User: My starting design is a nanobody (VHH) against a PilZ domain-containing protein from Oceanospirillaceae. How does it sit?

Nanobody: QVQLQESGGGLVQAGGSLKLSCTASGLTPNTNELGWFRQIARKKREFVASIKVSDGSTNYLDSVKGRFIISRDDAKNTLYLQMNSLKPEDTAVYYCAALLVLRVSRFELEYIYWGQGTQVTVSS

Target: MTESFAITDLSEDSGSSNRRRDARRMAFWTVSFQDLSGKWSRAKTDNVSAGGLQIIADTSFPNGTKLFVRMPLIYREHKKQIEAIVEVRYAVASSVGFKTGLMFTRITDPDREFLRAYSEKEI

Co-folded model of the target and the binder:
């Protein structure tokens, strides 16, 4: 079974390193996500990194859940629609919903580079 | 959400037959394939048989070809496995499975839903 990983190698980026070492930056962007039933839902991020997102979700997702995410954004001169497959790493109840950690398992190199540059405050 | 429930397992003598059923609810148009797997203690789950939703084509584990027949009743949302000429090595927990495939943008998202399993025991 062949998957479209040719544009991103997340396993190499996380081989000997902890994903939590990627720089994280506050970002309050709208994200749409779709589960395997085809149902679309919305959330807001509260931080982003080259390796993933944290979102505030209305429901708890089991760890390991795979989702498609789409995040249209306008930031300064950048107009982008960031798209990725993510895996749920944690979901923690809070007063504002479930703080949900999402790790990118598939993302294009340009989209990952945008998030890296943003999260490292280069842009 | 997809829910799968197996029934029809039990104890049977070698050479006998059993028919397993799997009632499905919550299947979506992106359900690509339905199938049966089995698991013998301390081993990985093993593919047994499948049927494609789109065209009804079937596939079988070599060791069950000619003995097992997968079929489905769309009106009842029920998947069947007719098991004939059973052997002691067919003893396992049998699981119904549904493969969902969502293609969106340039990505493909896959997931397998599993039933709870039904025990089949074949005595010599």
């Amino acid at each position: 079974m062949t998957e479209s990983f040719a544009i991103t190698d997340l396993s190499e980026d996380s081989g000997s390193s902890n994903r939590r070492r990627d720089a994280r930056r506050m970002a309050f962007w709208t994200v749409s996500f779709q589960d395997l039933s085809g149902k679309w839902s919305r959330a807001k991020t509260d931080n982003v990194s080259a390796g993933g997102l944290q979102i505030i979700a209305d429901t708890s997702f089991p760890n390991g859940t795979k989702l498609f995410v789409r995040m249209p954004l306008i930031y300064r001169e950048h107009k982008k629609q960031i798209e990725a497959i993510v895996e749920v790493r944690y979901a923690v109840a809070s007063s504002v919903g479930f703080k949900t950690g999402l790790m990118f398992t598939r993302i294009t190199d340009p989209d990952r580079e945008f998030l890296r540059a943003y999260s490292e405050k280069e842009i | 959400q997809v829910q799968l429930q197996e029934s029809g397992g039990g104890l049977v003598q070698a050479g006998g037959s059993l028919k397993l059923s799997c009632t499905a609810s919550g299947l979506t148009p992106n359900t690509n394939e339905l199938g049966w797997f089995r698991q013998i203690a301390r081993k990985k789950r093993e593919f047994v048989a499948s049927i494609k939703v789109s065209d009804g084509s079937t596939n079988y584990l070599d060791s069950v070809k000619g003995r097992f027949i997968i079929s489905r009743d769309d009106a009842k949302n029920t998947l069947y496995l007719q098991m004939n000429s059973l052997k002691p090595e067919d003893t396992a927990v049998y699981y119904c499975a549904a493969l969902l495939v969502l293609r969106v943008s340039r990505f493909e998202l896959e997931y397998i839903y599993w039933g709870q399993g039904t025990q089949v025991t074949v005595s010599s």

Expert: Mostly through CDR3. Binder F107 lies against target F68, E83, A84, I85 and R106, and binder L109 against target L36, K66, L67 and I85. The binder's V104 and S105 also meet F68, with S105 hydrogen-bonding to E83. Binder L102 touches target Q34, and binder Y111 rests on L36. In CDR1, T28 touches target S37 and N30 hydrogen-bonds to the L36 backbone.

Numbering runs sequentially along each chain, without an antibody scheme. All structures and outcomes here are computed, not measured, with each effect coming from a comparison of predicted interfaces.

User: What would you expect from L102N in the binder?

Expert: Expect weaker binding, likely. Leucine lies against target Q34, while the asparagine variant cannot be placed reliably. A polar amide may be a poor substitute for that nonpolar packing.

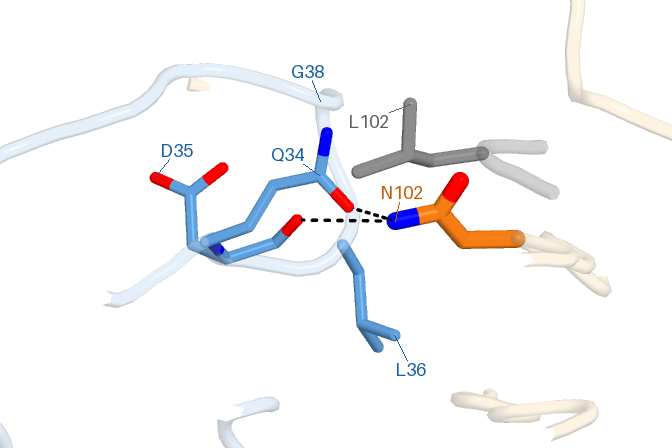
L102N beside target Q34, D35, L36 and G38, with the old side chain gray, the new one orange and the target's residues blue. Each close-up shows one of several predicted models, with close polar atoms joined by dashes; some don't hold up in repeat predictions, and the text doesn't count them.

User: Does T28S/Y111Q raise, lower or preserve binding?

Expert: It raises predicted binding, and this variant becomes the parent sequence. In CDR1, S28 gives up target S37 and only grazes L36. In CDR3, Q111 keeps the L36 contact and adds packing and a backbone hydrogen bond with target K66. Binder L109 also gains target D35. The new hydrogen bond plausibly helps, but neither mutation is tested alone.

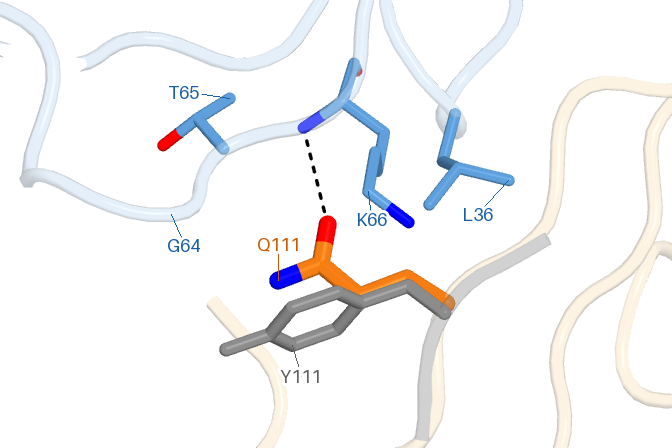
Y111Q near target L36, G64, T65 and K66, with the old binder laid onto the new pose.

User: Up, down or flat after F107L?

Expert: Flat, as modelled, so F107 stays. Leucine loses target R106 but still covers F68, E83, A84 and I85, suggesting that this patch needs hydrophobic bulk more than an aromatic ring.

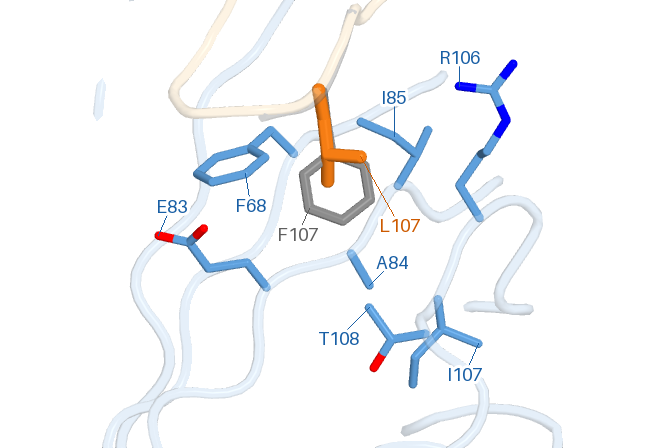
F107L beside target F68, E83, A84, I85 and R106.

User: Is complex formation favoured or disfavoured by E33T/S105N?

Expert: Disfavoured, by prediction. In the parent sequence, CDR1's E33 reaches the target's N-terminal segment, touching S4 and F5 and hydrogen-bonding to the F5 backbone. The shorter threonine keeps only the F5 packing. Binder N105 still bonds to target E83 but leaves F68, and binder V104 loses target W40. Either mutation could be responsible.

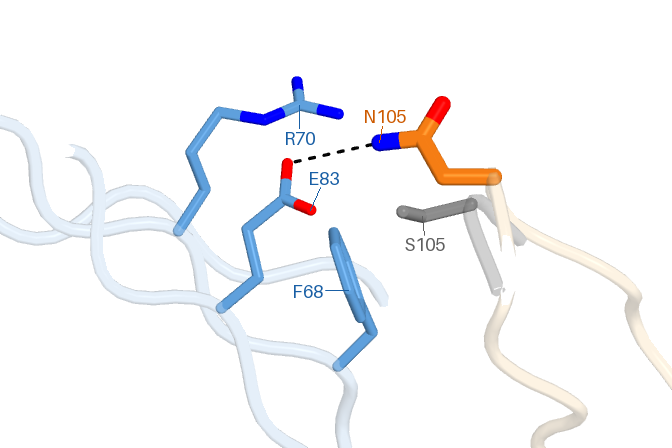
S105N near target F68, R70 and E83.

User: What should I expect from L109W?

Expert: Expect much weaker binding. This CDR3 leucine nestles among target D35, L36, K66, L67 and I85, and with tryptophan no dependable pose emerges. The double ring is probably too large for the space.

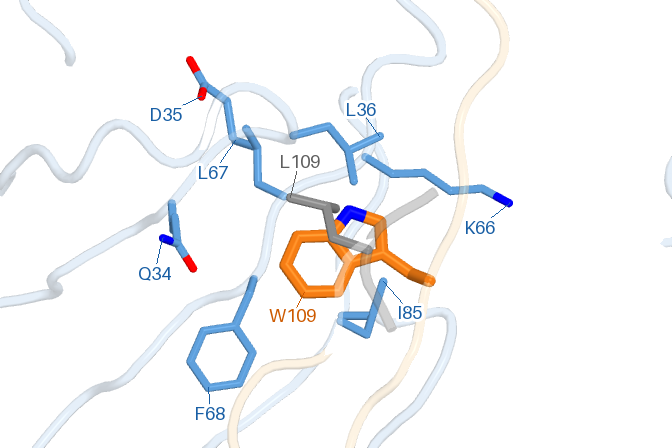
L109W among target D35, L36, K66, L67 and I85.

User: Does A97M raise, lower or preserve binding?

Expert: It preserves predicted binding and is not kept. At the base of CDR3, alanine touches target F5, whereas methionine reaches I7. Binder Q111 gains target T65, but binder E33 loses its bond to F5, F37 its packing on F5, and L99 its contact with target S4. The changes may offset each other.

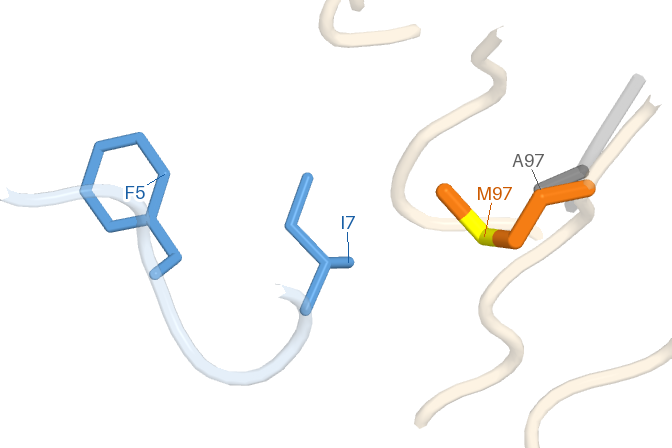
A97M beside target F5 and I7.

User: Binding after S50L: up, down or flat?

Expert: Flat in the prediction, so S50 remains. This CDR2 serine already touches target F5, and leucine extends the contact to A6 without evident benefit.

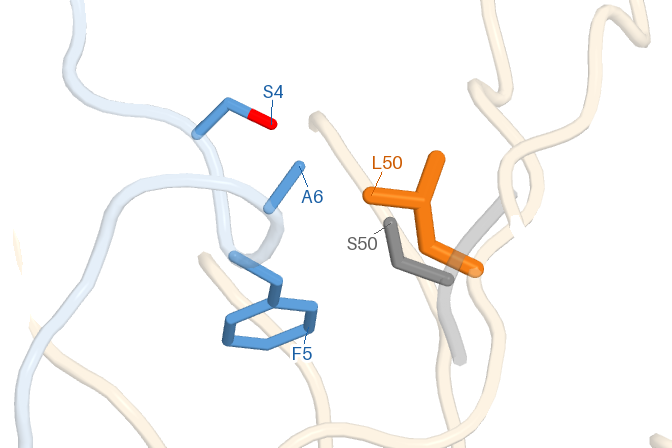
S50L near target S4, F5 and A6.

User: Does G35A favour or disfavour the complex?

Expert: Neither, as computed, and G35 stays. The added methyl in CDR1 turns a glancing touch on target F5 into packing, apparently too small a gain to matter.

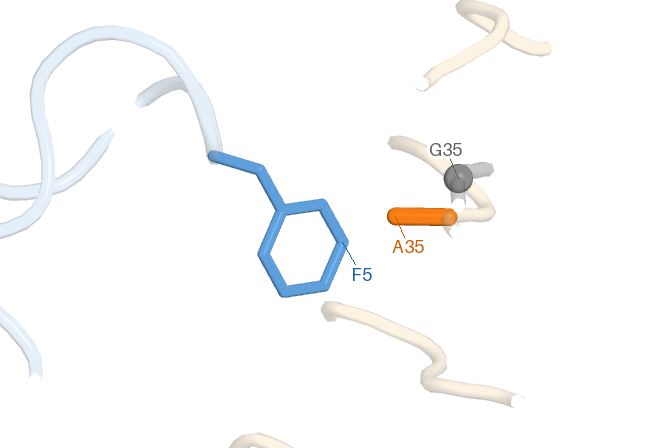
G35A beside target F5.

User: What would you expect if L99K were applied?

Expert: Expect stronger binding, probably; this is the new parent sequence. The CDR3 leucine lies against target E3, S4 and F5. Lysine keeps the F5 contact and hydrogen-bonds to the E3 backbone, so a long chain with a polar tip seems to suit this spot. Binder F47 and N59 also gain target A6, while binder E108 bonds to target T2 and no longer sits near the like charge of E3.

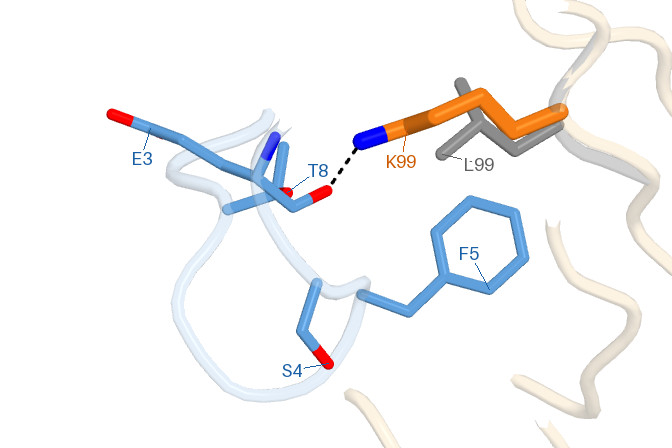
L99K among target E3, S4, F5 and T8.

User: Does K99F/F107Q raise, lower or preserve binding?

Expert: It sharply lowers predicted binding, leaving no trustworthy pose. Phenylalanine lacks the polar tip of K99, which bonds to target E3, and glutamine puts an amide where F107 covers target F68 and I85. Both look unfavourable, but their shares cannot be separated.

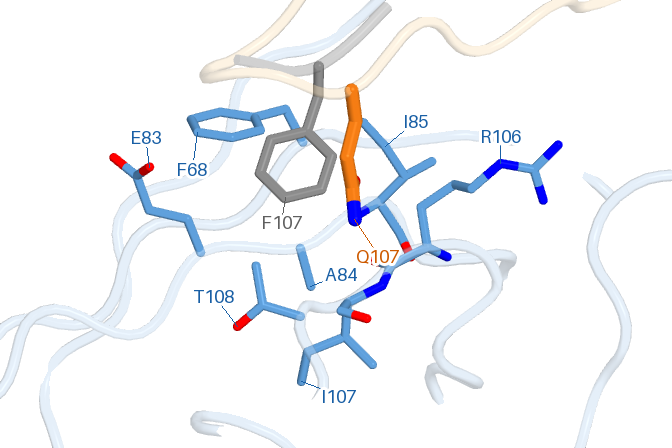
F107Q near target F68, E83, A84, I85 and R106, with the variant laid onto the earlier design's pose.

User: Up, down or flat with E108M?

Expert: Up, by prediction, and it joins the parent sequence. The CDR3 glutamate hydrogen-bonds to target M1 and T2 and touches M1; methionine keeps only the packing. Binder K99 and E110 now bond to T2, although binder E33 loses a bond to target S4. Removing a negative charge near the target's acidic E3 may help while other residues take over the hydrogen bonding.

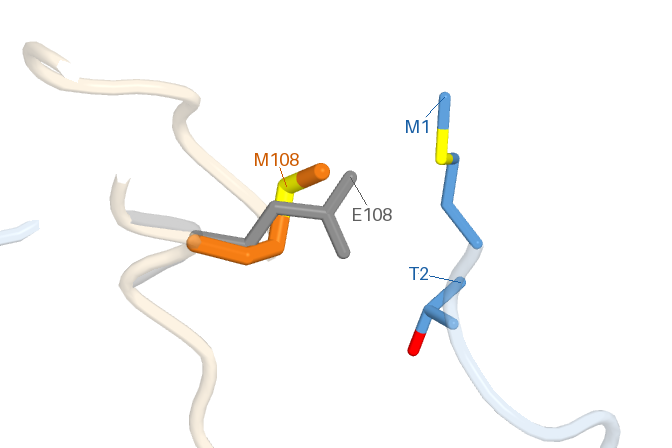
E108M beside target M1 and T2.

User: Is the complex favoured or disfavoured by N59D/R106I?

Expert: Neither; predicted formation is about the same, and the pair is not kept. Position 59 in CDR2 touches target A6 either way, and position 106 in CDR3 only brushes target T108. Binder F107 gains target I107, while binder K52 and L102 lose target S4 and Q34 respectively.

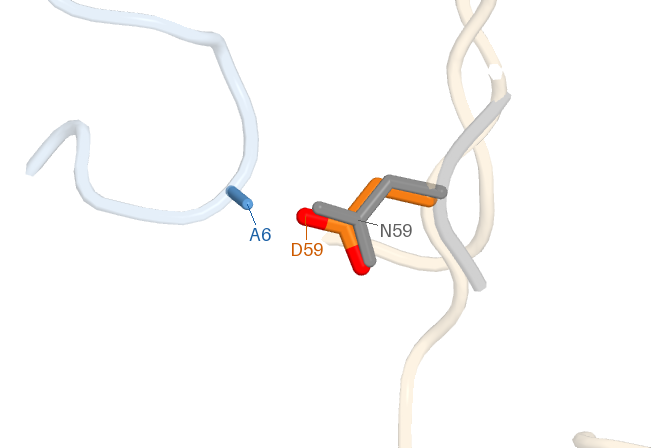
N59D beside target A6.

User: What would you expect of K99L/Q111W?

Expert: Expect far weaker binding, with no reliable placement of the binder. K99 and Q111 bond to the target backbone at E3 and K66 respectively. Leucine's side chain cannot do this, and tryptophan may crowd its site. Earlier designs hold a pose with L99, which casts suspicion on W111 without isolating it.

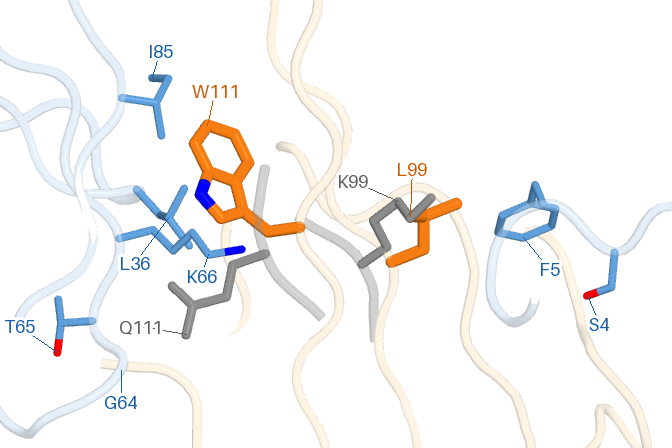
K99L and Q111W with target S4, F5, L36, T65 and K66.

User: Indicate whether I112R raises, lowers or preserves binding.

Expert: It lowers modelled binding. Arginine keeps this CDR3 position's contact with target F5 and adds a hydrogen bond to T8. Binder E33 also bonds to target S4, and binder L102 gains target L36. However, framework F37 and R45 lose target L10, and binder K52 loses S4. The lost packing may outweigh the new bonds.

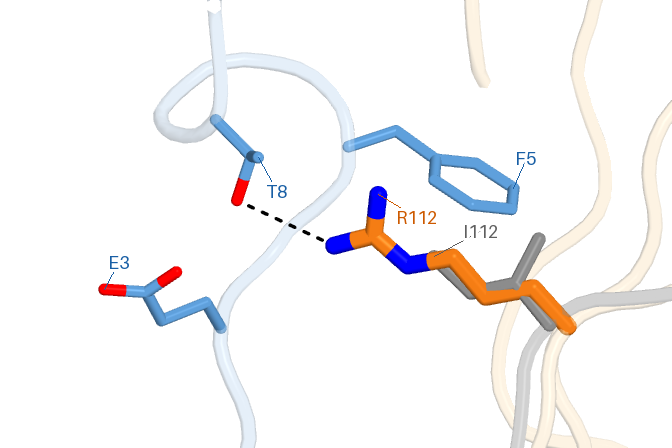
I112R near target E3, F5 and T8.

User: Is binding up, down or flat after L100N/Y113D?

Expert: Down, as predicted. Both original CDR3 residues rest on target L36; N100 still does, but D113 has no stable contact. Binder K99 loses its bond to target T2 and binder K52 leaves target S4, while binder E33 bonds to S4 and L102 shifts from target Q34 to L36. Thinner hydrophobic cover around L36 is a plausible cause.

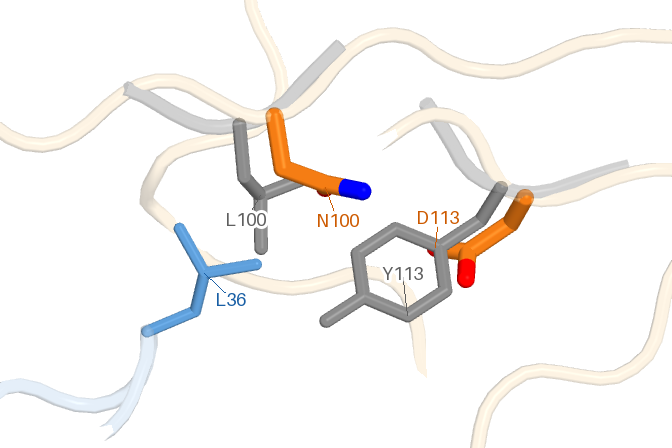
L100N and Y113D around target L36.

User: On the current parent sequence, does F107L favour or disfavour the complex?

Expert: Neither, in the prediction, so F107 is retained. Leucine again keeps target F68, E83, A84 and I85 while dropping R106, and this time binder K52 loses target S4. The tolerance holds in both backgrounds.

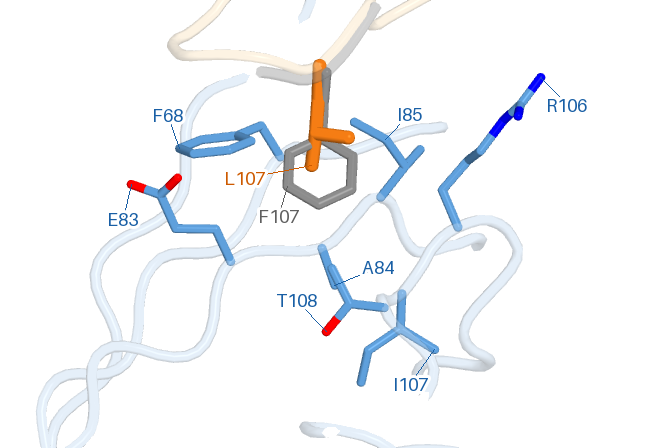
F107L against target F68, E83, A84, I85 and R106.

User: What should I expect with V101T/I112L?

Expert: Expect weaker binding, likely. In CDR3, V101 touches target T2, whereas threonine merely skims L36. Binder L112 keeps target F5 and adds T8, and binder L102 gains L36. But binder R45 loses target L10, and K99 its bond to T2. The hold on the N-terminal segment may loosen through either mutation.

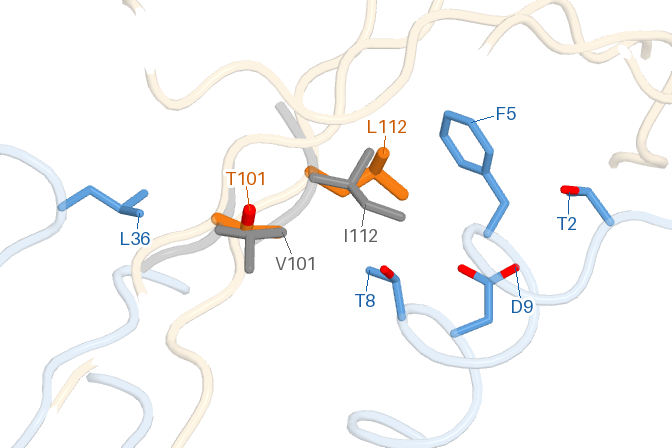
V101T and I112L with target T2, F5, T8, D9 and L36.

User: Does A98F/L102V raise, lower or preserve binding?

Expert: It lowers predicted binding. In CDR3, position 98 hardly reaches target F5 even as phenylalanine, and position 102 trades target Q34 for L36. Binder V104 picks up Q34, K44 gains target S11, and E33 bonds to target S4. Against that, binder N30 and K99 lose their bonds to target L36 and T2, and K52 leaves S4. Those losses may dominate, though neither mutation is isolated.

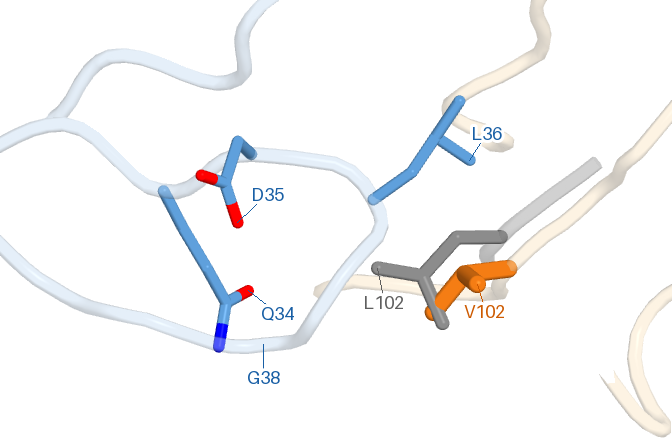
L102V near target Q34, D35, L36 and G38.

User: Which design comes out best overall?

Expert: The one carrying T28S/L99K/E108M/Y111Q. It is predicted to bind far better than the start, with moderate confidence in its modelled interface.

Final sequence: QVQLQESGGGLVQAGGSLKLSCTASGLSPNTNELGWFRQIARKKREFVASIKVSDGSTNYLDSVKGRFIISRDDAKNTLYLQMNSLKPEDTAVYYCAAKLVLRVSRFMLEQIYWGQGTQVTVSS

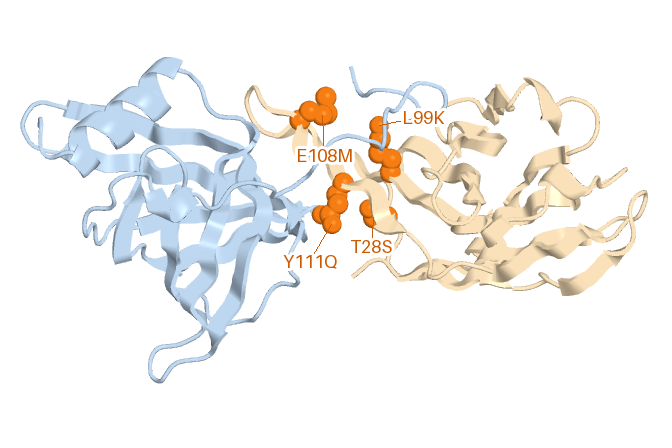
The whole final complex, with the target pale blue, the binder pale orange and side chains that differ from the start as orange spheres.

User: What does this target want from a binder?

Expert: The predictions favour a hold on two regions. On the surface around target L36, K66, F68 and I85, they favour leucine at binder 109, phenylalanine or leucine at 107, and leucine at 102 beside target Q34. Binder L100 and Y113 cover L36, while N30, S105 and Q111 supply hydrogen bonds, though none of these is tested alone.

Along the target's N-terminal segment, they favour lysine at binder 99, which both packs and hydrogen-bonds, and methionine over glutamate at 108. Binder E33, F37, F47 and I112 gather around target F5, and framework F37, R45 and W114 meet target L10. Extra bulk at binder 35, 50 or 97 brings no predicted gain.

The predictions argue against tryptophan at 109, asparagine at 102 and arginine at 112. With less certainty about the individual mutations, they also disfavour pairs that remove the lysine at 99 or put polar side chains in place of the hydrophobic cover on target L36, F68 and I85.